Interviewer: The target is a four helix bundle protein from Salmondvirus: MNKLRTQAQARKLWLDFIAFKLELDRVKRPNAAITEMSDKICAMYRAISSEKYKTALKLGEEVLAVSIQYKARYEKDALQFLKLCNLAGEVVRGLKK

The starting minibinder is: DFRIFREILKNMSGDDLRRALKRAIAEAKELVDEMEEESSEEVERELDSAMEILFIIDKVLNE

The two are predicted to dock like this:
Amino acid sequence: MNKLRTQAQARKLWLDFIAFKLELDRVKRPNAAITEMSDKICAMYRAISSEKYKTALKLGEEVLAVSIQYKARYEKDALQFLKLCNLAGEVVRGLKK
Amino acid sequence: DFRIFREILKNMSGDDLRRALKRAIAEAKELVDEMEEESSEEVERELDSAMEILFIIDKVLNE
């Protein structure tokens, strides 16, 4: 596993995801699945930073499992969400190596 | 001291907290860019601190 690359990817995921959640809040479109994913992404990043890679992998898999619950109402949101899910998949793949 | 910082955040309005979170995200992204250009222990420590600040603001906002 490339620990530095996976940590950097998880950090970017957290930053971009919390920005996505904040934008949904701003436009009055909060969503429970997005909140749950955000909390798990944060916990995954903190686990990676503490070198708890098995914990991080479990959390990353949970992020992806929760992701199927979110249904974007607008094409712009759907495209951004797909980008974030692809990055989450990259982090999970990195944690498996 | 993050304990004092957390108490200050708890007395802020939701709108002020959201603005603080937006600023914290932007600041962390700038540090990520600096790390990608030229990593150092100092920049890494600053980034770690920025991520912790971001975590605390998000937690207070969602309480």
């Amino acid at each position: 596993m490339n620990k530095l690359r996976t940590q950097a990817q998880a950090r970017k995921l957290w930053l971009d995801f919390i920005a996505f959640k904040l934008e949904l809040d701003r436009v009055k479109r909060p969503n429970a699945a997005i909140t749950e994913m955000s909390d798990k992404i944060c916990a995954m990043y903190r686990a990676i930073s503490s070198e708890k890679y098995k914990t991080a992998l479990k959390l990353g898999e949970e992020v992806l499992a929760v992701s199927i619950q979110y249904k974007a109402r607008y094409e712009k949101d759907a495209l951004q969400f797909l980008k974030l899910c692809n990055l989450a998949g990259e982090v999970v793949r990195g944690l498996k190596k | 001291d993050f304990r004092i910082f957390r108490e200050i955040l708890k007395n802020m309005s939701g709108d002020d907290l959201r603005r603080a979170l937006k600023r914290a995200i932007a600041e962390a992204k700038e540090l990520v860019d600096e790390m990608e250009e030229e990593s150092s222990e100092e920049v890494e420590r600053e980034l770690d601190s920025a991520m912790e600040i971001l975590f605390i603001i998000d937690k207070v906002l969602n309480e």

All structures, and all verdicts on whether binding rises, falls or holds, are computed rather than measured.

What do the binder swaps p.Met51Gln and p.Phe55Trp do together?

Designer: Predicted binding is far weaker. In the parent's helix 3, Met51 lies against target Arg11, Trp14, Leu15 and Tyr45, and Phe55 against target Cys42 and Arg46. The variant cannot be placed reliably. Polar glutamine may suit that greasy patch poorly, or tryptophan may be too bulky.

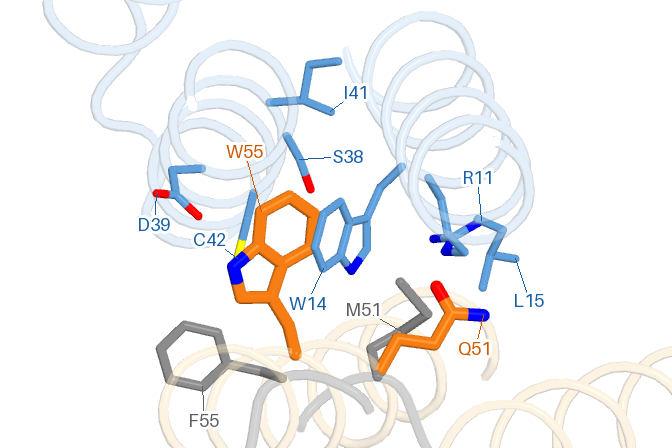
p.Met51Gln and p.Phe55Trp on the parent's pose, with old side chains gray, new ones orange, and target residues including Trp14, Leu15 and Cys42 blue. In every panel, a dashed line is a polar contact in that particular model; the text counts only contacts that most of the models share.

Interviewer: What about p.Glu36Lys in helix 2?

Designer: It underperforms badly in silico, with no dependable bound structure. Binder Glu36 has no stable target contact, so contacts don't explain this. Possibly the charge reversal is unwelcome near a site rich in arginine and lysine.

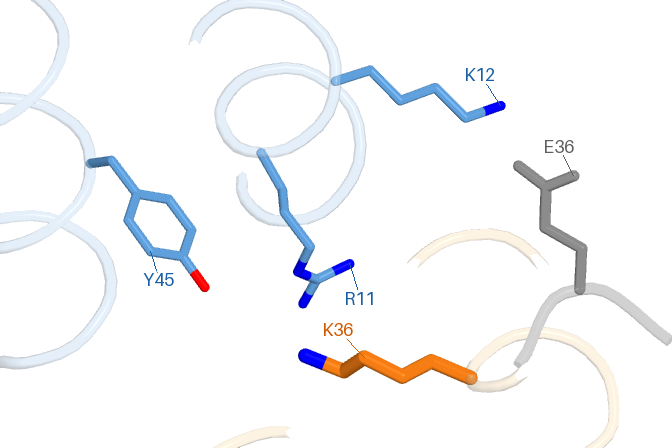
p.Glu36Lys on the parent's pose, with target Arg11, Lys12 and Tyr45.

Interviewer: And p.Glu36Phe with p.Leu54Glu?

Designer: Predicted binding is greatly reduced, and the binder's placement is uncertain. The parent's Leu54, in helix 3, rests on target Ile18, where burying a charge could be costly. Replacing binder Glu36 could also be responsible.

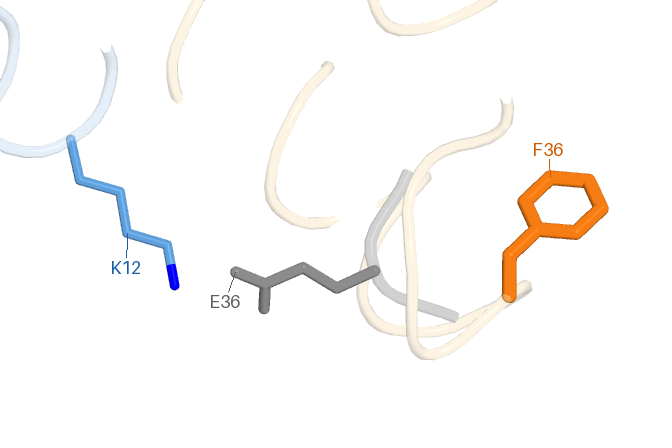
p.Glu36Phe on the parent's pose, with target Lys12.

Interviewer: How does p.Ile25Leu fare?

Designer: It outperforms in silico and becomes the parent. This helix 2 position keeps target Ile18 and Ala19 and adds Leu15, although binder Lys29 loses its salt bridge to target Asp16. Leucine branches farther from the backbone, which may fit this hydrophobic surface better.

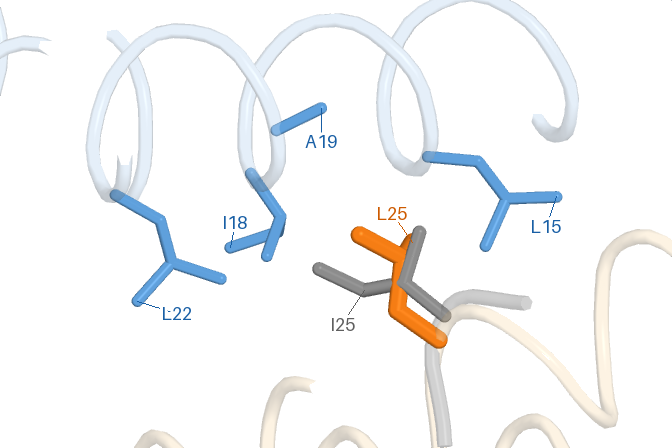
p.Ile25Leu with target Leu15, Ile18, Ala19 and Leu22.

Interviewer: What comes of p.Glu52Asp in helix 3?

Designer: Predicted binding is essentially unchanged, so the parent stays. Either acid pairs with target Arg46, suggesting that length matters little here. The bridge from binder Lys29 to target Asp16 returns without evident benefit.

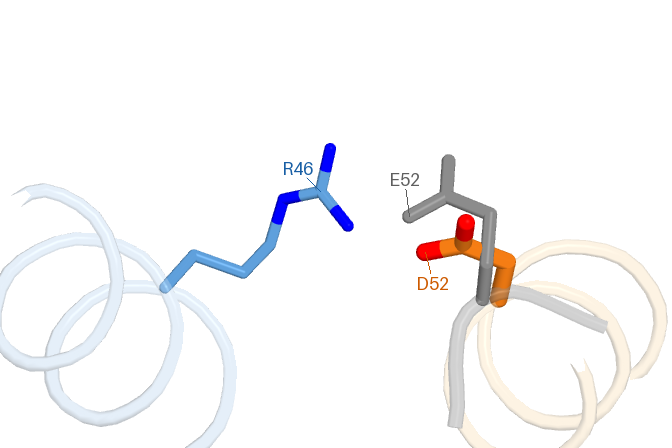
p.Glu52Asp with target Arg46.

Interviewer: And p.Leu54Ala with p.Phe55Leu?

Designer: That variant is expected to be a much weaker binder. In this parent, both positions touch target Trp14. Binder Ala54 loses that contact, while Leu55 keeps target Trp14 and Cys42 but loses Arg46. Shrinking both neighbours probably leaves too little packing in this setting.

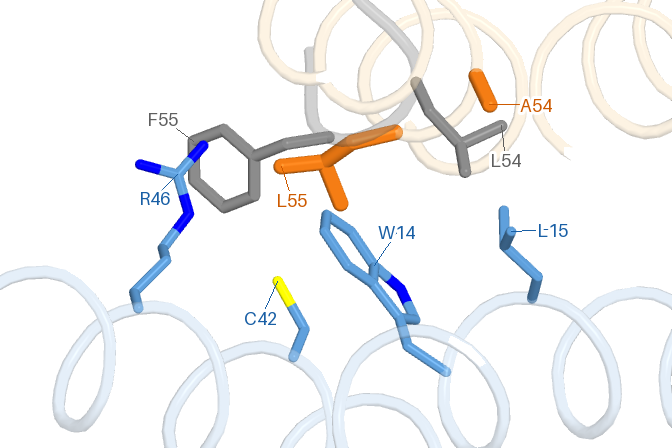
p.Leu54Ala and p.Phe55Leu with target Trp14, Leu15, Cys42 and Arg46.

Interviewer: What about p.Leu54Ala alone?

Designer: It underperforms in silico, though less severely. Alanine again falls short of target Trp14, which plausibly explains the loss. The comparison suggests that the swap at binder position 55 adds to the damage in the pair.

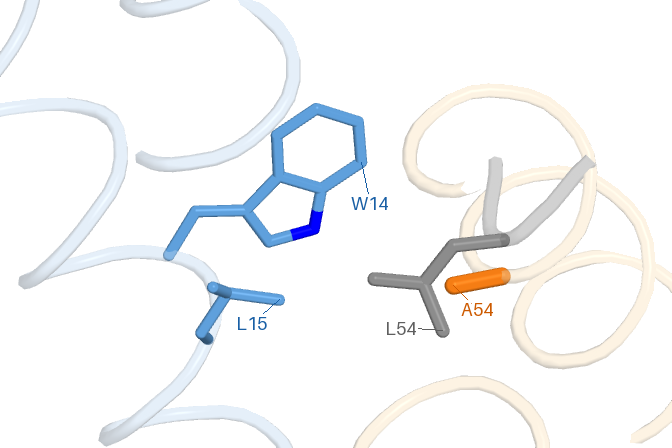
p.Leu54Ala with target Trp14 and Leu15.

Interviewer: What happens with p.Leu47Asp and p.Leu54Trp?

Designer: Predicted binding is much weaker, and no trustworthy complex emerges. In the parent's helix 3, Leu47 leans on target Arg11 and Leu54 on target Trp14. Aspartate might pair with arginine, but it gives up hydrophobic surface and is less suited to a helix, while tryptophan may crowd the interface. Either could be the cause.

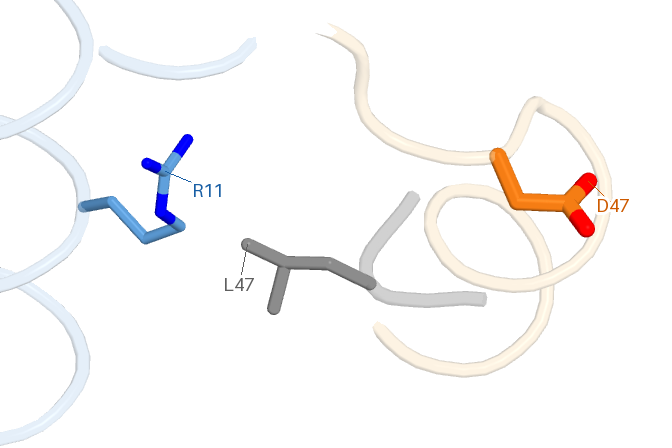
p.Leu47Asp on the parent's pose, with target Arg11.

Interviewer: What does p.Lys22Met do?

Designer: Predicted binding holds about level, and the swap is not kept. Either side chain only grazes target Leu22 from helix 2, so a greasier one apparently has little to gain.

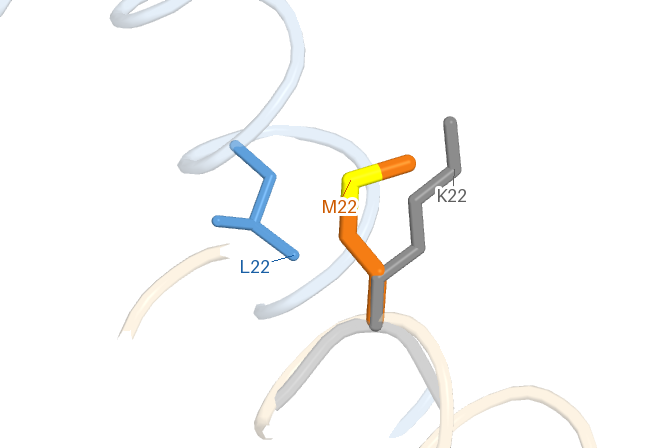
p.Lys22Met with target Leu22.

Interviewer: And p.Ala28Gly together with p.Leu54Ala?

Designer: Predicted binding is improved, and both swaps carry forward. Binder Ala28, in helix 2, sits against target Leu15, which glycine only brushes. Binder Ala54 now reaches target Trp14, as leucine does in the parent. Salt bridges form from binder Lys29 to target Asp16 and from binder Asp48 to target Arg11, and binder Asp58 is no longer close to the like charge of target Asp39.

Since p.Leu54Ala alone underperforms on the same parent, glycine makes the difference in this pairing, perhaps by letting the helices settle closer to the target. Its effect by itself is unknown.

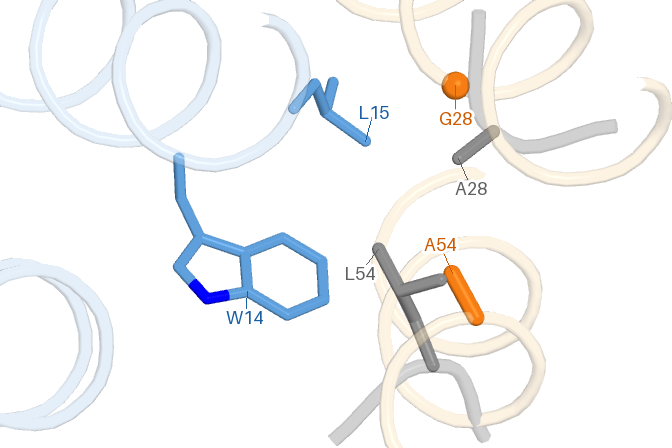
p.Leu54Ala and p.Ala28Gly with target Trp14 and Leu15.

Interviewer: How does p.Phe55Leu do on this parent?

Designer: Predicted binding is about the same, so phenylalanine stays. Leucine holds on to target Trp14 but gives up Cys42 and Arg46. Those contacts seem dispensable here, although the same swap appears costly with binder Ala28 present. What a position tolerates can depend on the rest of the interface.

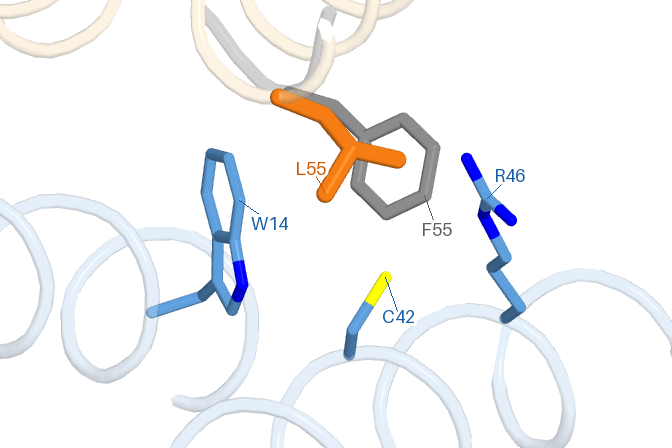
p.Phe55Leu with target Trp14, Cys42 and Arg46.

Interviewer: What about p.Glu44Arg in helix 3?

Designer: This variant is expected to be a stronger binder and becomes the parent. The local contacts don't explain it, since a salt bridge to target Arg11 gives way to two positive charges close together. Elsewhere, binder Met35 gains packing against target Leu4 and Ala8, so a small shift in the pose may outweigh the repulsion.

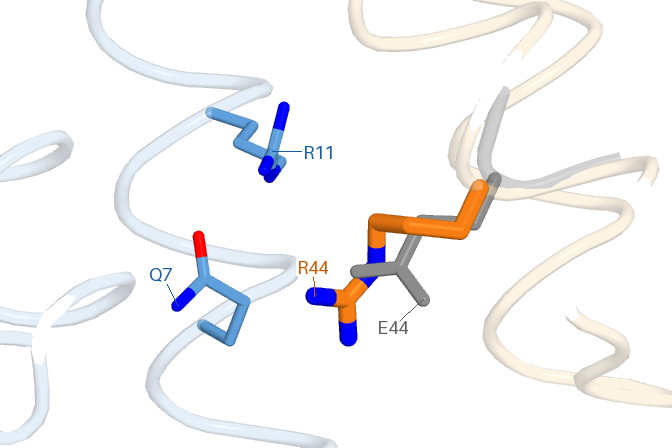
p.Glu44Arg with target Gln7 and Arg11.

Interviewer: What comes of p.Glu7Ala in helix 1?

Designer: It underperforms by a wide margin in silico. Neither side chain has a lasting contact with the target, yet binder Lys22 loses its packing with target Leu22, binder Val32 loses target Ala8, and binder Asp33 loses its bridge to target Lys12. The effect seems indirect, possibly through the binder's own fold or overall charge.

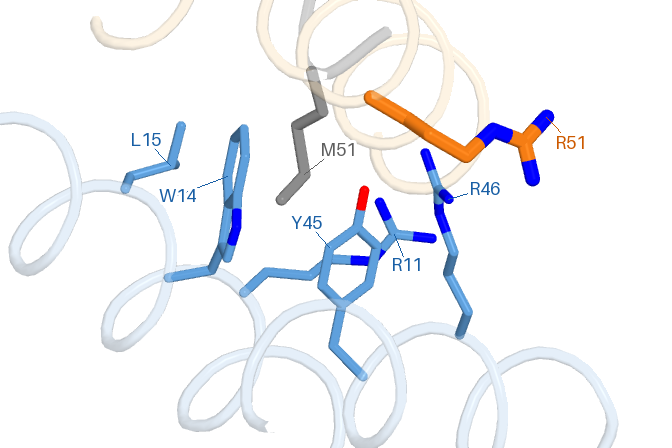
p.Met51Arg on the parent's pose, with target Arg11, Trp14, Leu15, Tyr45 and Arg46.



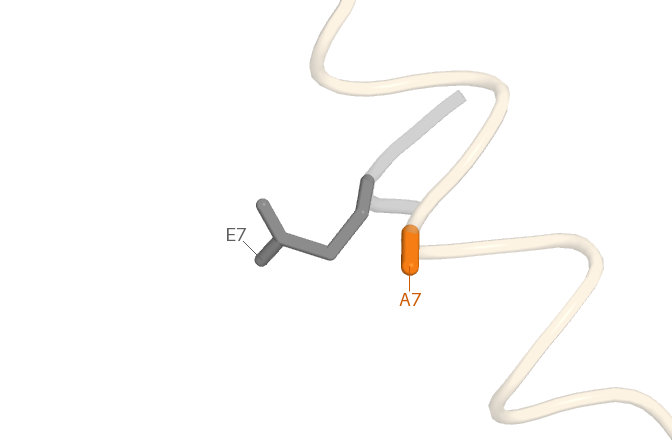
p.Glu7Ala, with no target residue near enough to draw.

Interviewer: Just before that variant, from the same parent, comes p.Leu21Val with p.Met51Arg. How does it fare?

Designer: Predicted binding is greatly reduced, with no reliable placement. Binder Leu21, in helix 2, covers target Ile18 and Leu22, and binder Met51 nestles among target Arg11, Trp14, Leu15 and Tyr45. Valine may be too short, or arginine may bury a charge beside target Arg11. The pair doesn't separate these explanations.

Interviewer: And p.Lys29Ser in helix 2?

Designer: Predicted binding is roughly unchanged, and lysine stays. It lies along target Leu15 and Asp16 and bridges to the latter, whereas serine merely skims both. Binder Asp33 and Glu36 also lose their bridges to target Lys12. These charge pairs may add little, perhaps because water competes for them.

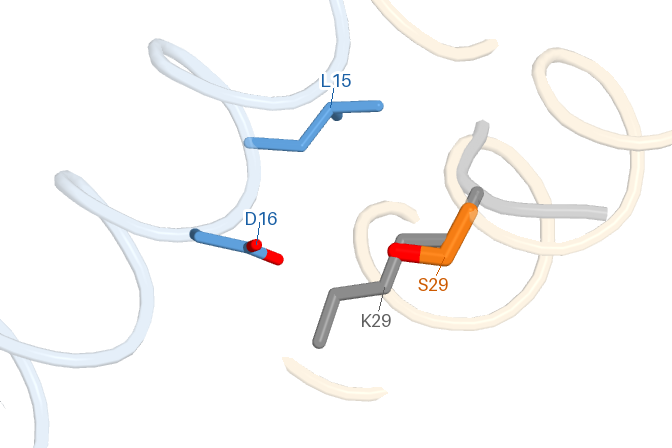
p.Lys29Ser with target Leu15 and Asp16.

Interviewer: What does p.Lys10Gln do?

Designer: It roughly matches the parent in silico and is not kept. Neither residue engages the target steadily from helix 1. Target Lys12 loses its packing with binder Val32 and its bridges to binder Asp33 and Glu36, again without evident cost.

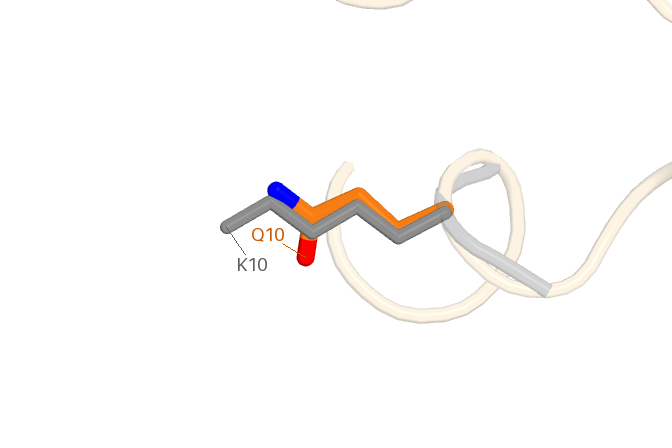
p.Lys10Gln, with no target residue near enough to draw.

Interviewer: Which design is best overall?

Designer: The one carrying p.Ile25Leu, p.Ala28Gly, p.Glu44Arg and p.Leu54Ala, whose predicted binding is far stronger than the starting design's: DFRIFREILKNMSGDDLRRALKRALAEGKELVDEMEEESSEEVRRELDSAMEIAFIIDKVLNE

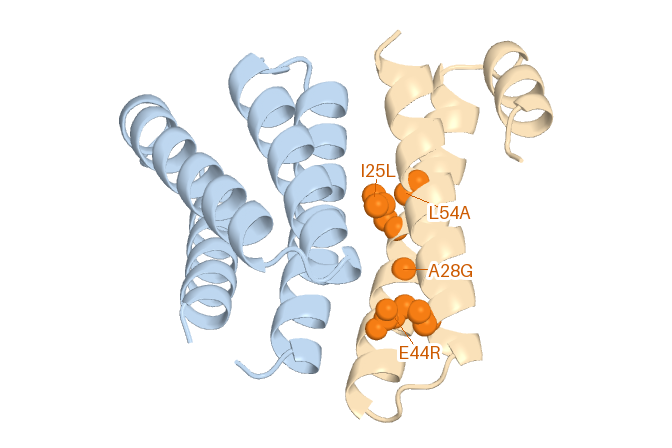
The final complex, with the target pale blue, the binder pale orange, and side chains that differ from the start as orange spheres.

Interviewer: What does this target want from a binder?

Designer: The predictions favor a hydrophobic face on binder helices 2 and 3, covering target Trp14, Leu15, Ile18 and Leu22 and the stem of Arg11. Binder Leu21, Leu25, Leu47, Met51 and Phe55 supply it, with leucine preferred to isoleucine at 25. Small residues at 28 and 54 are favored as a pair, and with them leucine also serves at 55.

Around that core, either acid suits binder position 52, and the lysines at 10, 22 and 29 look replaceable. Arginine is favored over glutamate at 44, despite the lost salt bridge. The predictions also favor keeping binder Glu7 and Glu36, and disfavor shrinking position 54 alone. Polar or charged swaps at 47, 51 and 54, and tryptophan at 54 or 55, look best avoided, though that evidence comes only from paired swaps.